A nanobody against an archaeal ribonuclease P protein

A phenylalanine near the C-terminus marks this site on ribonuclease P protein component 4 from a Thorarchaeota archaeon. It lies on a strand, with valines on neighboring strands, an arginine-rich helix nearby and the chain's tail just beyond.

The target sequence, possibly one domain of the protein, is MPTSGIRRDLMAKRTAPKAEMRKLAHERIEILWGQALSVATTRPELARRWMNIAKALGRRTRVKIPRHISRRLCKECGSVLIPGQTSRVRLRHNRSTHVSVTCLNCGAIRRFPVGQEP

The starting nanobody is QVQLVESGGGVVQPGRSLRLSCAASGSTSGIVEMGWYRQAPGKQRELVASIDSGGRDTNYADSVKGRFTISRDNSKNTMYLQMNSLKPEDTAVYYCYALDQFYYPYYDDFFYLYWGQGTQVTVSS

The two are predicted to dock like this:
């Protein structure tokens, strides 16, 4: 019998490629975020493009965009949301107390609860 | 954390003016909106005015439009409410609030709401 040992050696040598790929993707997403933030108000189209690259990388590698990043991105167009500049933020009391964040690039609105003090 | 200190309340006659101030201190770099609510005895708390961190987006209750002006001085981290042509129905406790956007990854909530202690405004003859 040609040996399962040869295939075992090949399988053993492949044991971590998904974990290493996901770790690299996490690191790359954070780098892209830092770059996007640095130009978010002066070059908002460039910041958006970099975050769309980050989202594509996350999809390809099955890595979620971290929540501290995704809460600061427009879900519709991918713009980096900077309060008072690329987004409008208002406290609202319609049915419950919540925060309304409006993307000034595309008009999309996202609503957030109001938390207790950290 | 953010601390808010209100000042400028008092007792005035109808038709007169008051200016309320709200000074923010502490970790103020995340404040994205500030504003004023008021509550009269036996009534629900209502929004009076709000202003964003850039000073460009203001919002007013219909009952105060044209009489009240909200502004802020970012160099002093202080928000103002100029109240002109005061009426008896403006009598209330006025509360300053600040909306803070918190980016720390360890916390579940993204926005936190801070309140001042309130300042009494009484308009009567």
């Amino acid at each position: 019998m040609p040996t399962s040992g040869i295939r075992r050696d090949l399988m053993a040598k492949r044991t971590a490629p998904k974990a290493e790929m996901r770790k690299l993707a996490h690191e790359r997403i954070e780098i892209l975020w830092g770059q996007a933030l640095s130009v978010a108000t002066t070059r908002p189209e460039l910041a958006r493009r970099w975050m769309n690259i980050a989202k594509a990388l996350g999809r390809r590698t099955r890595v979620k965009i971290p929540r501290h990043i995704s809460r600061r991105l427009c879900k519709e167009c991918g713009s980096v949301l900077i309060p008072g500049q690329t987004s409008r933020v208002r406290l609202r009391h319609n049915r419950s107390t919540h925060v309304s964040v409006t993307c000034l690039n595309c008009g999309a609105i996202r609503r957030f609860p109001v938390g207790q003090e950290p | 954390q953010v601390q808010l200190v209100e000042s400028g309340g008092g007792v005035v006659q109808p038709g007169r003016s008051l200016r309320l101030s709200c000074a923010a201190s502490g970790s103020t770099s995340g404040i994205v909106e500030m504003g004023w609510y008021r509550q009269a005895p036996g009534k629900q708390r209502e929004l009076v005015a709000s202003i964003d961190s850039g000073g460009r987006d203001t919002n007013y209750a219909d009952s105060v439009k044209g009489r009240f002006t909200i502004s802020r001085d970012n160099s002093k981290n202080t928000m103002y409410l100029q109240m002109n042509s005061l009426k008896p129905e403006d009598t209330a406790v006025y509360y300053c609030y600040a909306l803070d956007q918190f980016y720390y990854p360890y916390y579940d909530d993204f926005f936190y709401l801070y309140w001042g202690q309130g300042t009494q405004v009484t308009v009567s003859s």

Every structure and outcome here is computed, and none has been measured. Residues are numbered sequentially along each chain, without an antibody numbering scheme. Substitutions are always in the binder, and each mutant is compared with the parent, the best design so far.

At the outset, the binder's CDR1 and CDR2 meet the target around P83 and R90, while its framework Y37 hydrogen-bonds to target H93. The long CDR3 reaches the helix, strands and tail, with its F111 against target V89, V99, V101 and that phenylalanine, F112.

With F110R/Y114R, predicted binding is about the same, and the parent stays. Binder F110 rests on target R71, R72 and F112, whereas arginine finds no steady partner there, plausibly because like charges repel. Binder R114 turns a packing contact with target E117 into a salt bridge. The loss and gain may offset each other.

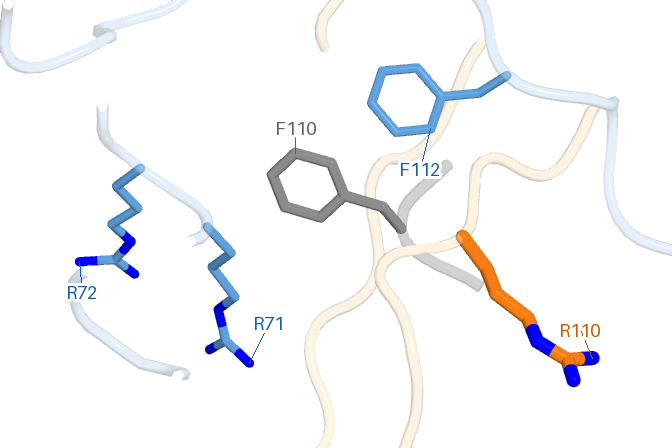
F110R beside target R71, R72 and F112, with the old side chain gray, the new one orange and target residues blue. Only one of the repeated predictions is pictured each time, with dashes for its possible hydrogen bonds; a bond that most other predictions lack is treated as absent in the text.

The mutant Y103G/D109N is expected to be a stronger binder and becomes the parent. Glycine gives up nearly all of the tyrosine's contact with target R72, and asparagine lies against target G115 as aspartate did. No new contact explains the gain. Glycine may let CDR3 bend more comfortably, or removing the charge may help.

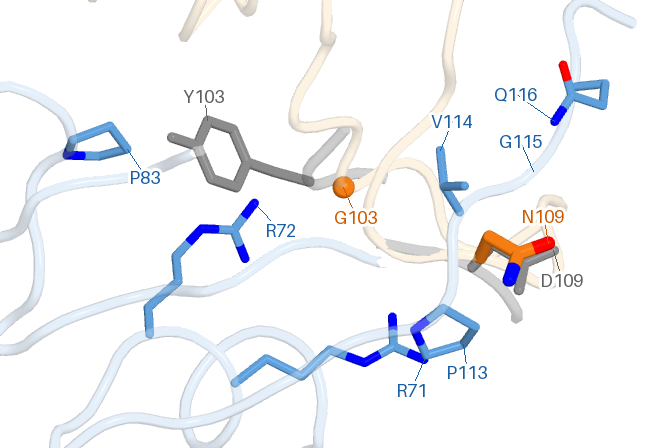
D109N and Y103G with target R71, R72, P83 and the stretch from P113 to Q116.

E33D/F111V makes predicted binding much weaker. In CDR1, aspartate keeps the glutamate's contacts with target R90 and L91 and adds a salt bridge to R90. Binder V111 retains the backbone hydrogen bond to target G115, but of the hydrophobic patch it reaches only V99. The likely cost is the missing ring, which also covered target V89, V101 and F112.

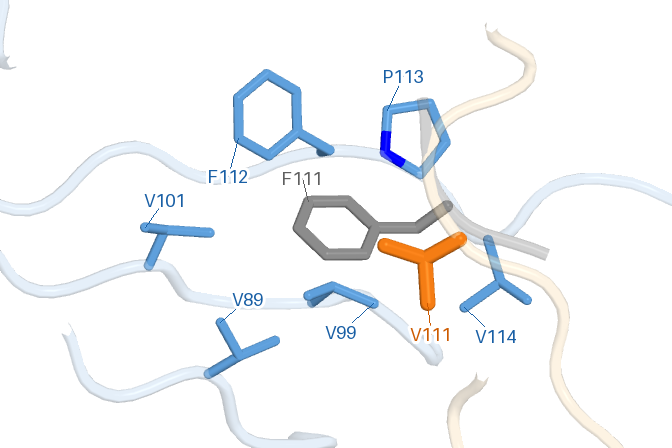
F111V with target V89, V99, V101 and F112.

For G54T/Q101M/F110L, predicted binding is stronger, and all three substitutions are carried forward. In CDR2, threonine settles against target G84, which glycine only grazed. Methionine likewise firms up a marginal contact with target P83, offering a nonpolar chain to the proline ring. Leucine keeps target R71 and F112 but lets go of R72. Closer packing on the P83 loop is a plausible explanation, though the credit cannot be divided.

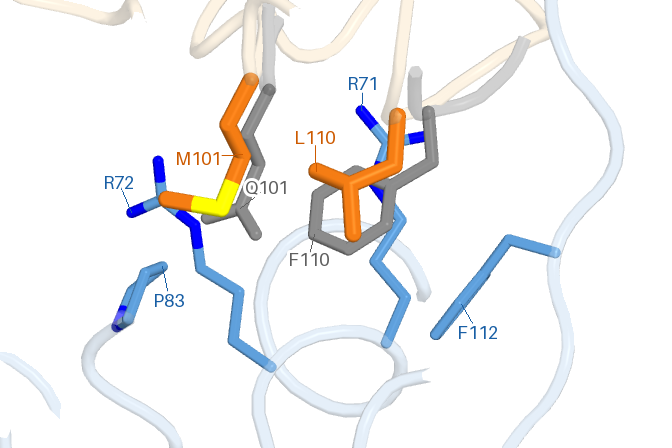
F110L and Q101M with target R71, R72, P83 and F112.

G103Y/L110F, which restores two original residues, is expected to be a weaker binder. Both rings regain contact with target R72, while binder P105 loses target H68. Bulk at these positions may disturb how CDR3 lies along the helix, so touching R72 is not necessarily a benefit.

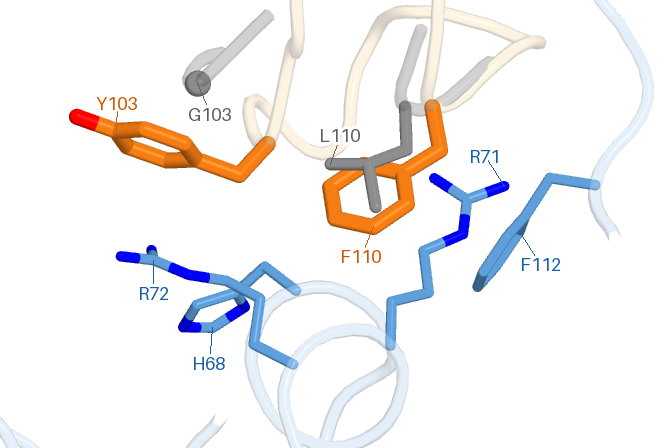
L110F and G103Y with target H68, R71, R72 and F112.

Predicted binding is much weaker for L99Y/Y112A/Y114Q. In the parent, binder L99 sits on target V99, Y112 lies along the target tail from G115 to P118, and Y114 touches the tail's end. The mutant cannot be placed with confidence, so its contacts are unknown. Crowding at the strands and loss of aromatic cover on the tail are both possible causes.

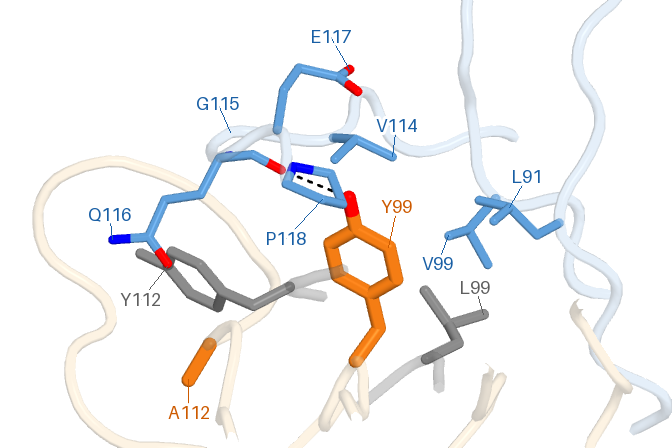
L99Y and Y112A with target L91, V99 and the tail from V114 to P118.

L113F/Y114R leaves predicted binding essentially unchanged and is not kept. Phenylalanine preserves the leucine's contacts with target L91 and V114, reaches T97 and makes a backbone hydrogen bond to G115. Arginine touches target E117, this time without a salt bridge, and gives up P118. Binder position 113 appears to have room for a larger hydrophobic group.

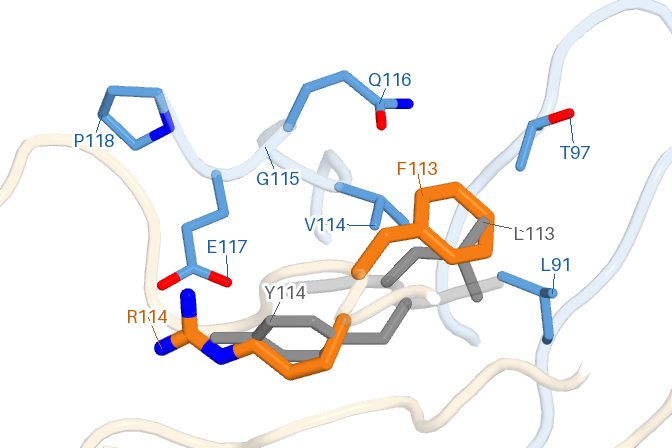
L113F and Y114R with target L91, T97, V114, G115 and E117.

M101D/F111Q is expected to be a much weaker binder. Aspartate still touches target P83, but glutamine makes no lasting contact, forfeiting both the hydrophobic patch and the hydrogen bond to target G115. The pose shifts, and binder V32 and T54 leave the target's P83 loop. A polar amide is probably a poor partner for the valines, and new salt bridges from binder E33 to target R90 and R92 do not make up the loss.

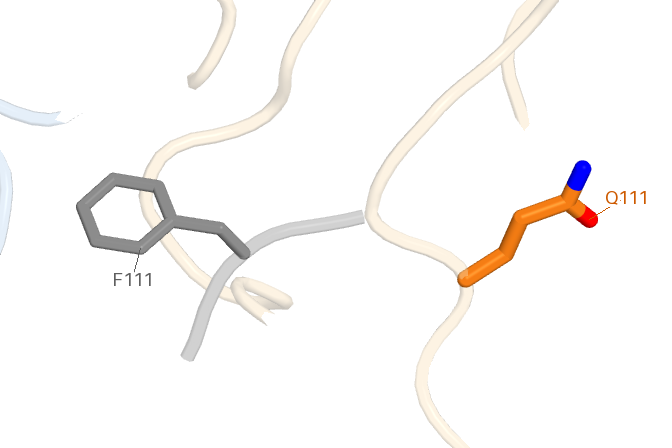
F111Q, with the old binder laid onto the new pose and no target residue close enough to be drawn.

With D52Q/L99W, predicted binding is much weaker. The parent's D52, in CDR2, only brushes target G84, while its L99 contacts target V99. No reliable pose emerges for the mutant. Tryptophan may be too large to sit against the strands, although the glutamine could also contribute.

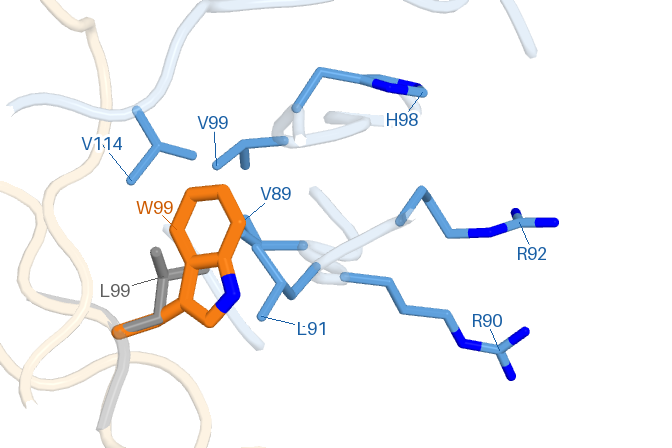
L99W laid onto the earlier design's pose, with target V89, L91, V99 and V114.

Y97E/F102Y/F111Y is expected to bind about as well as the parent, which is retained. Glutamate takes over the tyrosine's contact with target L91. Binder Y102 leaves target P118 and only skims R72. Binder Y111 loses target V89 but keeps V99, V101, F112 and the hydrogen bond to G115, suggesting that an aromatic ring preserves most of the fit.

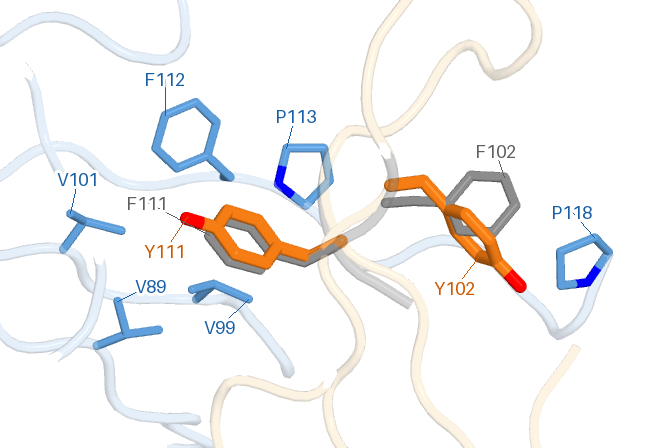
F111Y and F102Y with target V89, V99, V101, F112 and P118.

D100L/Y104G strengthens predicted binding and gives a new parent. Neither aspartate nor leucine at binder position 100 has a stable target contact. Position 104 hydrogen-bonds to target R71 through its backbone, which glycine does as readily as tyrosine. The contacts leave the gain unexplained, and it may arise from the conformation of CDR3 itself.

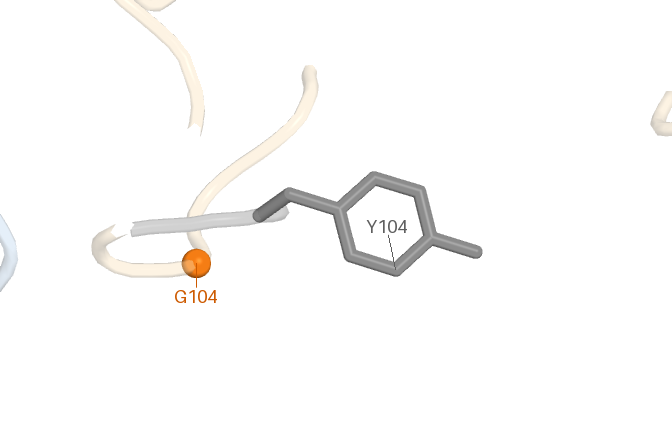
Y104G, with no target residue close enough to be drawn.

The mutant L99Y/G103F/N109D is expected to be a much weaker binder. Tyrosine adds target L91 to the V99 contact, and phenylalanine presses on target R72 and P83, while aspartate loses the asparagine's contact with target G115. Elsewhere, binder T54, N59 and P105 lose their partners. The added rings may be pushing other parts of the interface apart. Every mutant so far with a ring introduced at binder position 99 or 103 has weaker predicted binding, though always alongside other substitutions.

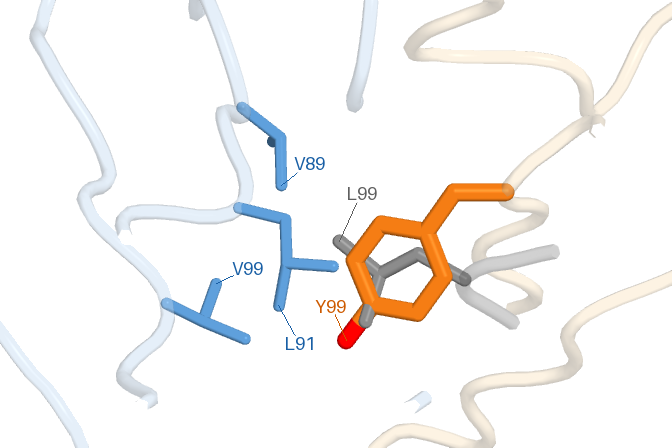
L99Y with target V89, L91 and V99.

Predicted binding is weaker with R56G/L110M. Glycine removes the hydrogen bond from the CDR2 arginine to the backbone of target G84. Methionine touches target R71, R72 and F112, just as leucine does in this parent. The lost hydrogen bond is the more visible cause, but methionine's greater flexibility could also carry a cost.

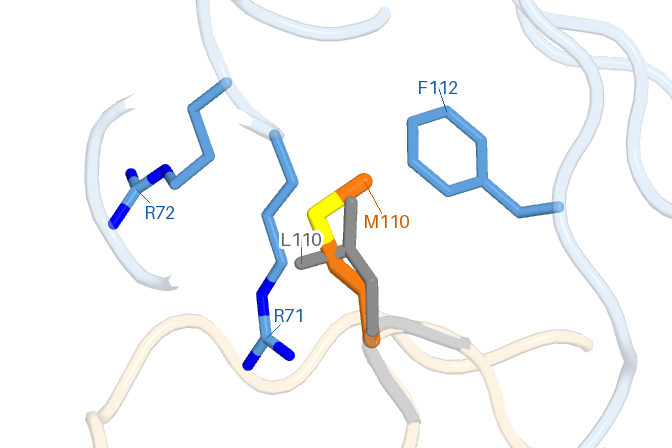
L110M with target R71, R72 and F112.

M101W/Y114W is expected to be a weaker binder. Binder W101 keeps target P83 and extends to R72, while W114 rests on target P118, which the tyrosine scarcely reaches in this parent. The contacts show no clear cause, but the extra aromatic surface evidently brings no net advantage.

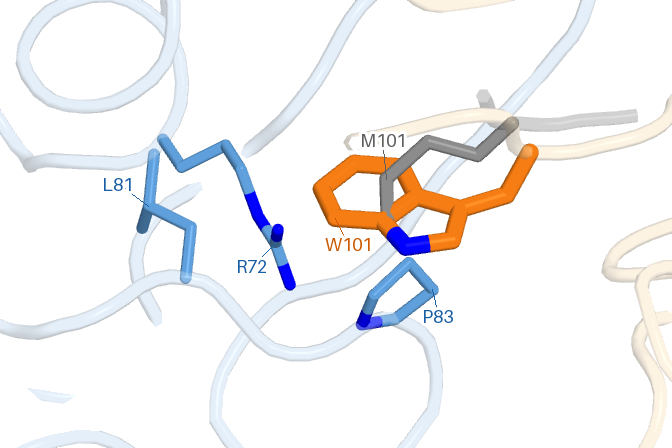
M101W with target R72, L81 and P83.

For Y112I/L113N, predicted binding is much weaker. Isoleucine holds target G115 and E117 but not P118, which binder Y107 also loses. Asparagine keeps target V114 but gives up L91 and the backbone hydrogen bond to G115 that leucine makes in this parent. Together these losses probably loosen the hold on the tail, with a polar side chain now facing nonpolar surface.

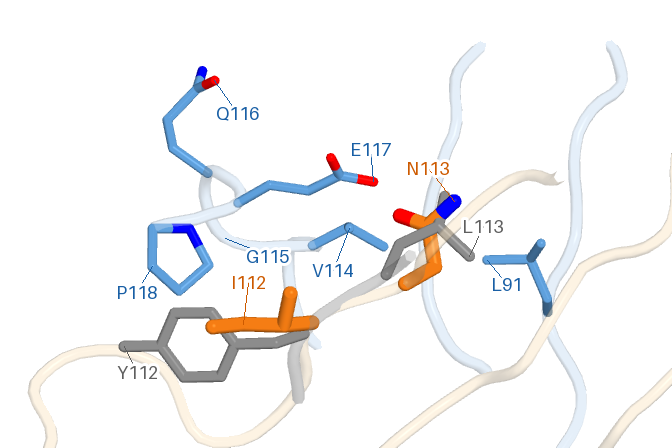
Y112I and L113N with target L91 and the tail from V114 to P118.

Y97I/F111G/Y114F gives much weaker predicted binding. Isoleucine all but loses the tyrosine's contact with target L91, and binder F114 lies on target P118. Glycine keeps the hydrogen bond to target G115 but leaves the hydrophobic patch uncovered. The pose moves, separating binder M101 from target P83 and binder G104 from target R71. As with valine at position 111, the backbone bond seems insufficient without the ring.

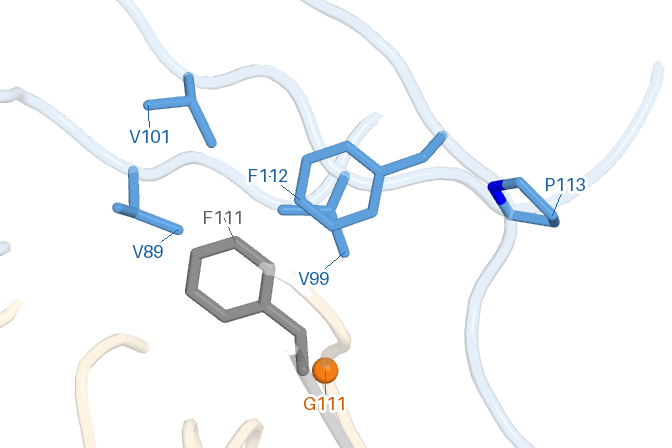
F111G with target V89, V99, V101 and F112.

L110I/F111Y is expected to be a weaker binder. Isoleucine leaves target R71, R72 and F112 and only grazes G115. Tyrosine keeps target V99, F112 and the hydrogen bond to G115, but loses V89 and V101. Binder G104 and Y107 also lose their backbone bonds to target R71. Since tyrosine was tolerated in another combination, isoleucine's branching close to the backbone may be the problem, though neither substitution is tested alone.

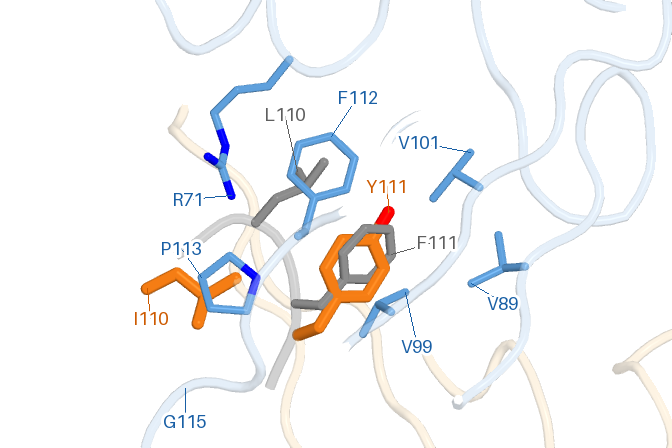
F111Y and L110I with target R71, V89, V99, V101, F112 and G115.

The best design overall carries G54T/D100L/Q101M/Y103G/Y104G/D109N/F110L. Its predicted binding is much stronger than that of the starting nanobody, and its interface is modelled with confidence.

Its sequence is QVQLVESGGGVVQPGRSLRLSCAASGSTSGIVEMGWYRQAPGKQRELVASIDSTGRDTNYADSVKGRFTISRDNSKNTMYLQMNSLKPEDTAVYYCYALLMFGGPYYDNLFYLYWGQGTQVTVSS

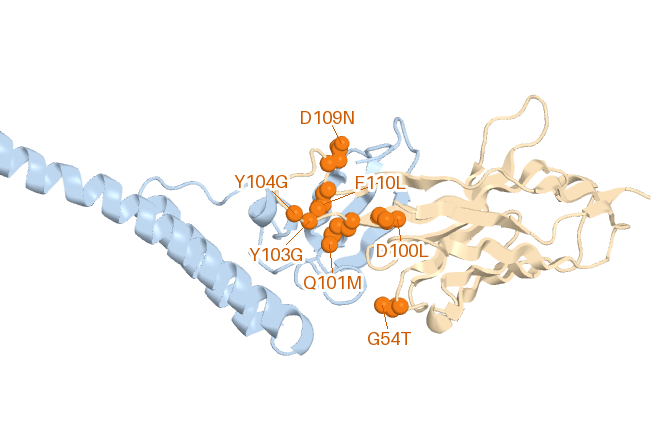
The whole final complex, with the target pale blue, the binder pale orange and side chains that differ from the start as orange spheres.

The predictions favor, above all, an aromatic ring at binder position 111 over target V89, V99, V101 and F112. Phenylalanine covers this patch most fully, and tyrosine is sometimes tolerated. Around it they favor leucine at 99, leucine or phenylalanine at 113 against target L91 and V114, and tyrosine at 112 along the tail, with backbone hydrogen bonds to target G115.

At the target's helix, the favored CDR3 has leucine at 110, glycines at 103 and 104, and backbone hydrogen bonds to target R67 and R71. It also carries leucine at 100 and asparagine at 109, whose roles remain unclear. The target's P83 and G84 are best met by binder M101, T54 and R56, while binder E33 and D57 stay against target R90.

The predictions argue against small or polar replacements for the ring at binder position 111, a polar residue at 113, and bulky rings at 99, 101 or 103. Because substitutions come in groups, these preferences are inferences, firmest where they recur. Extra salt bridges never rescue a mutant that uncovers the hydrophobic patch, so that packing is the first thing to preserve.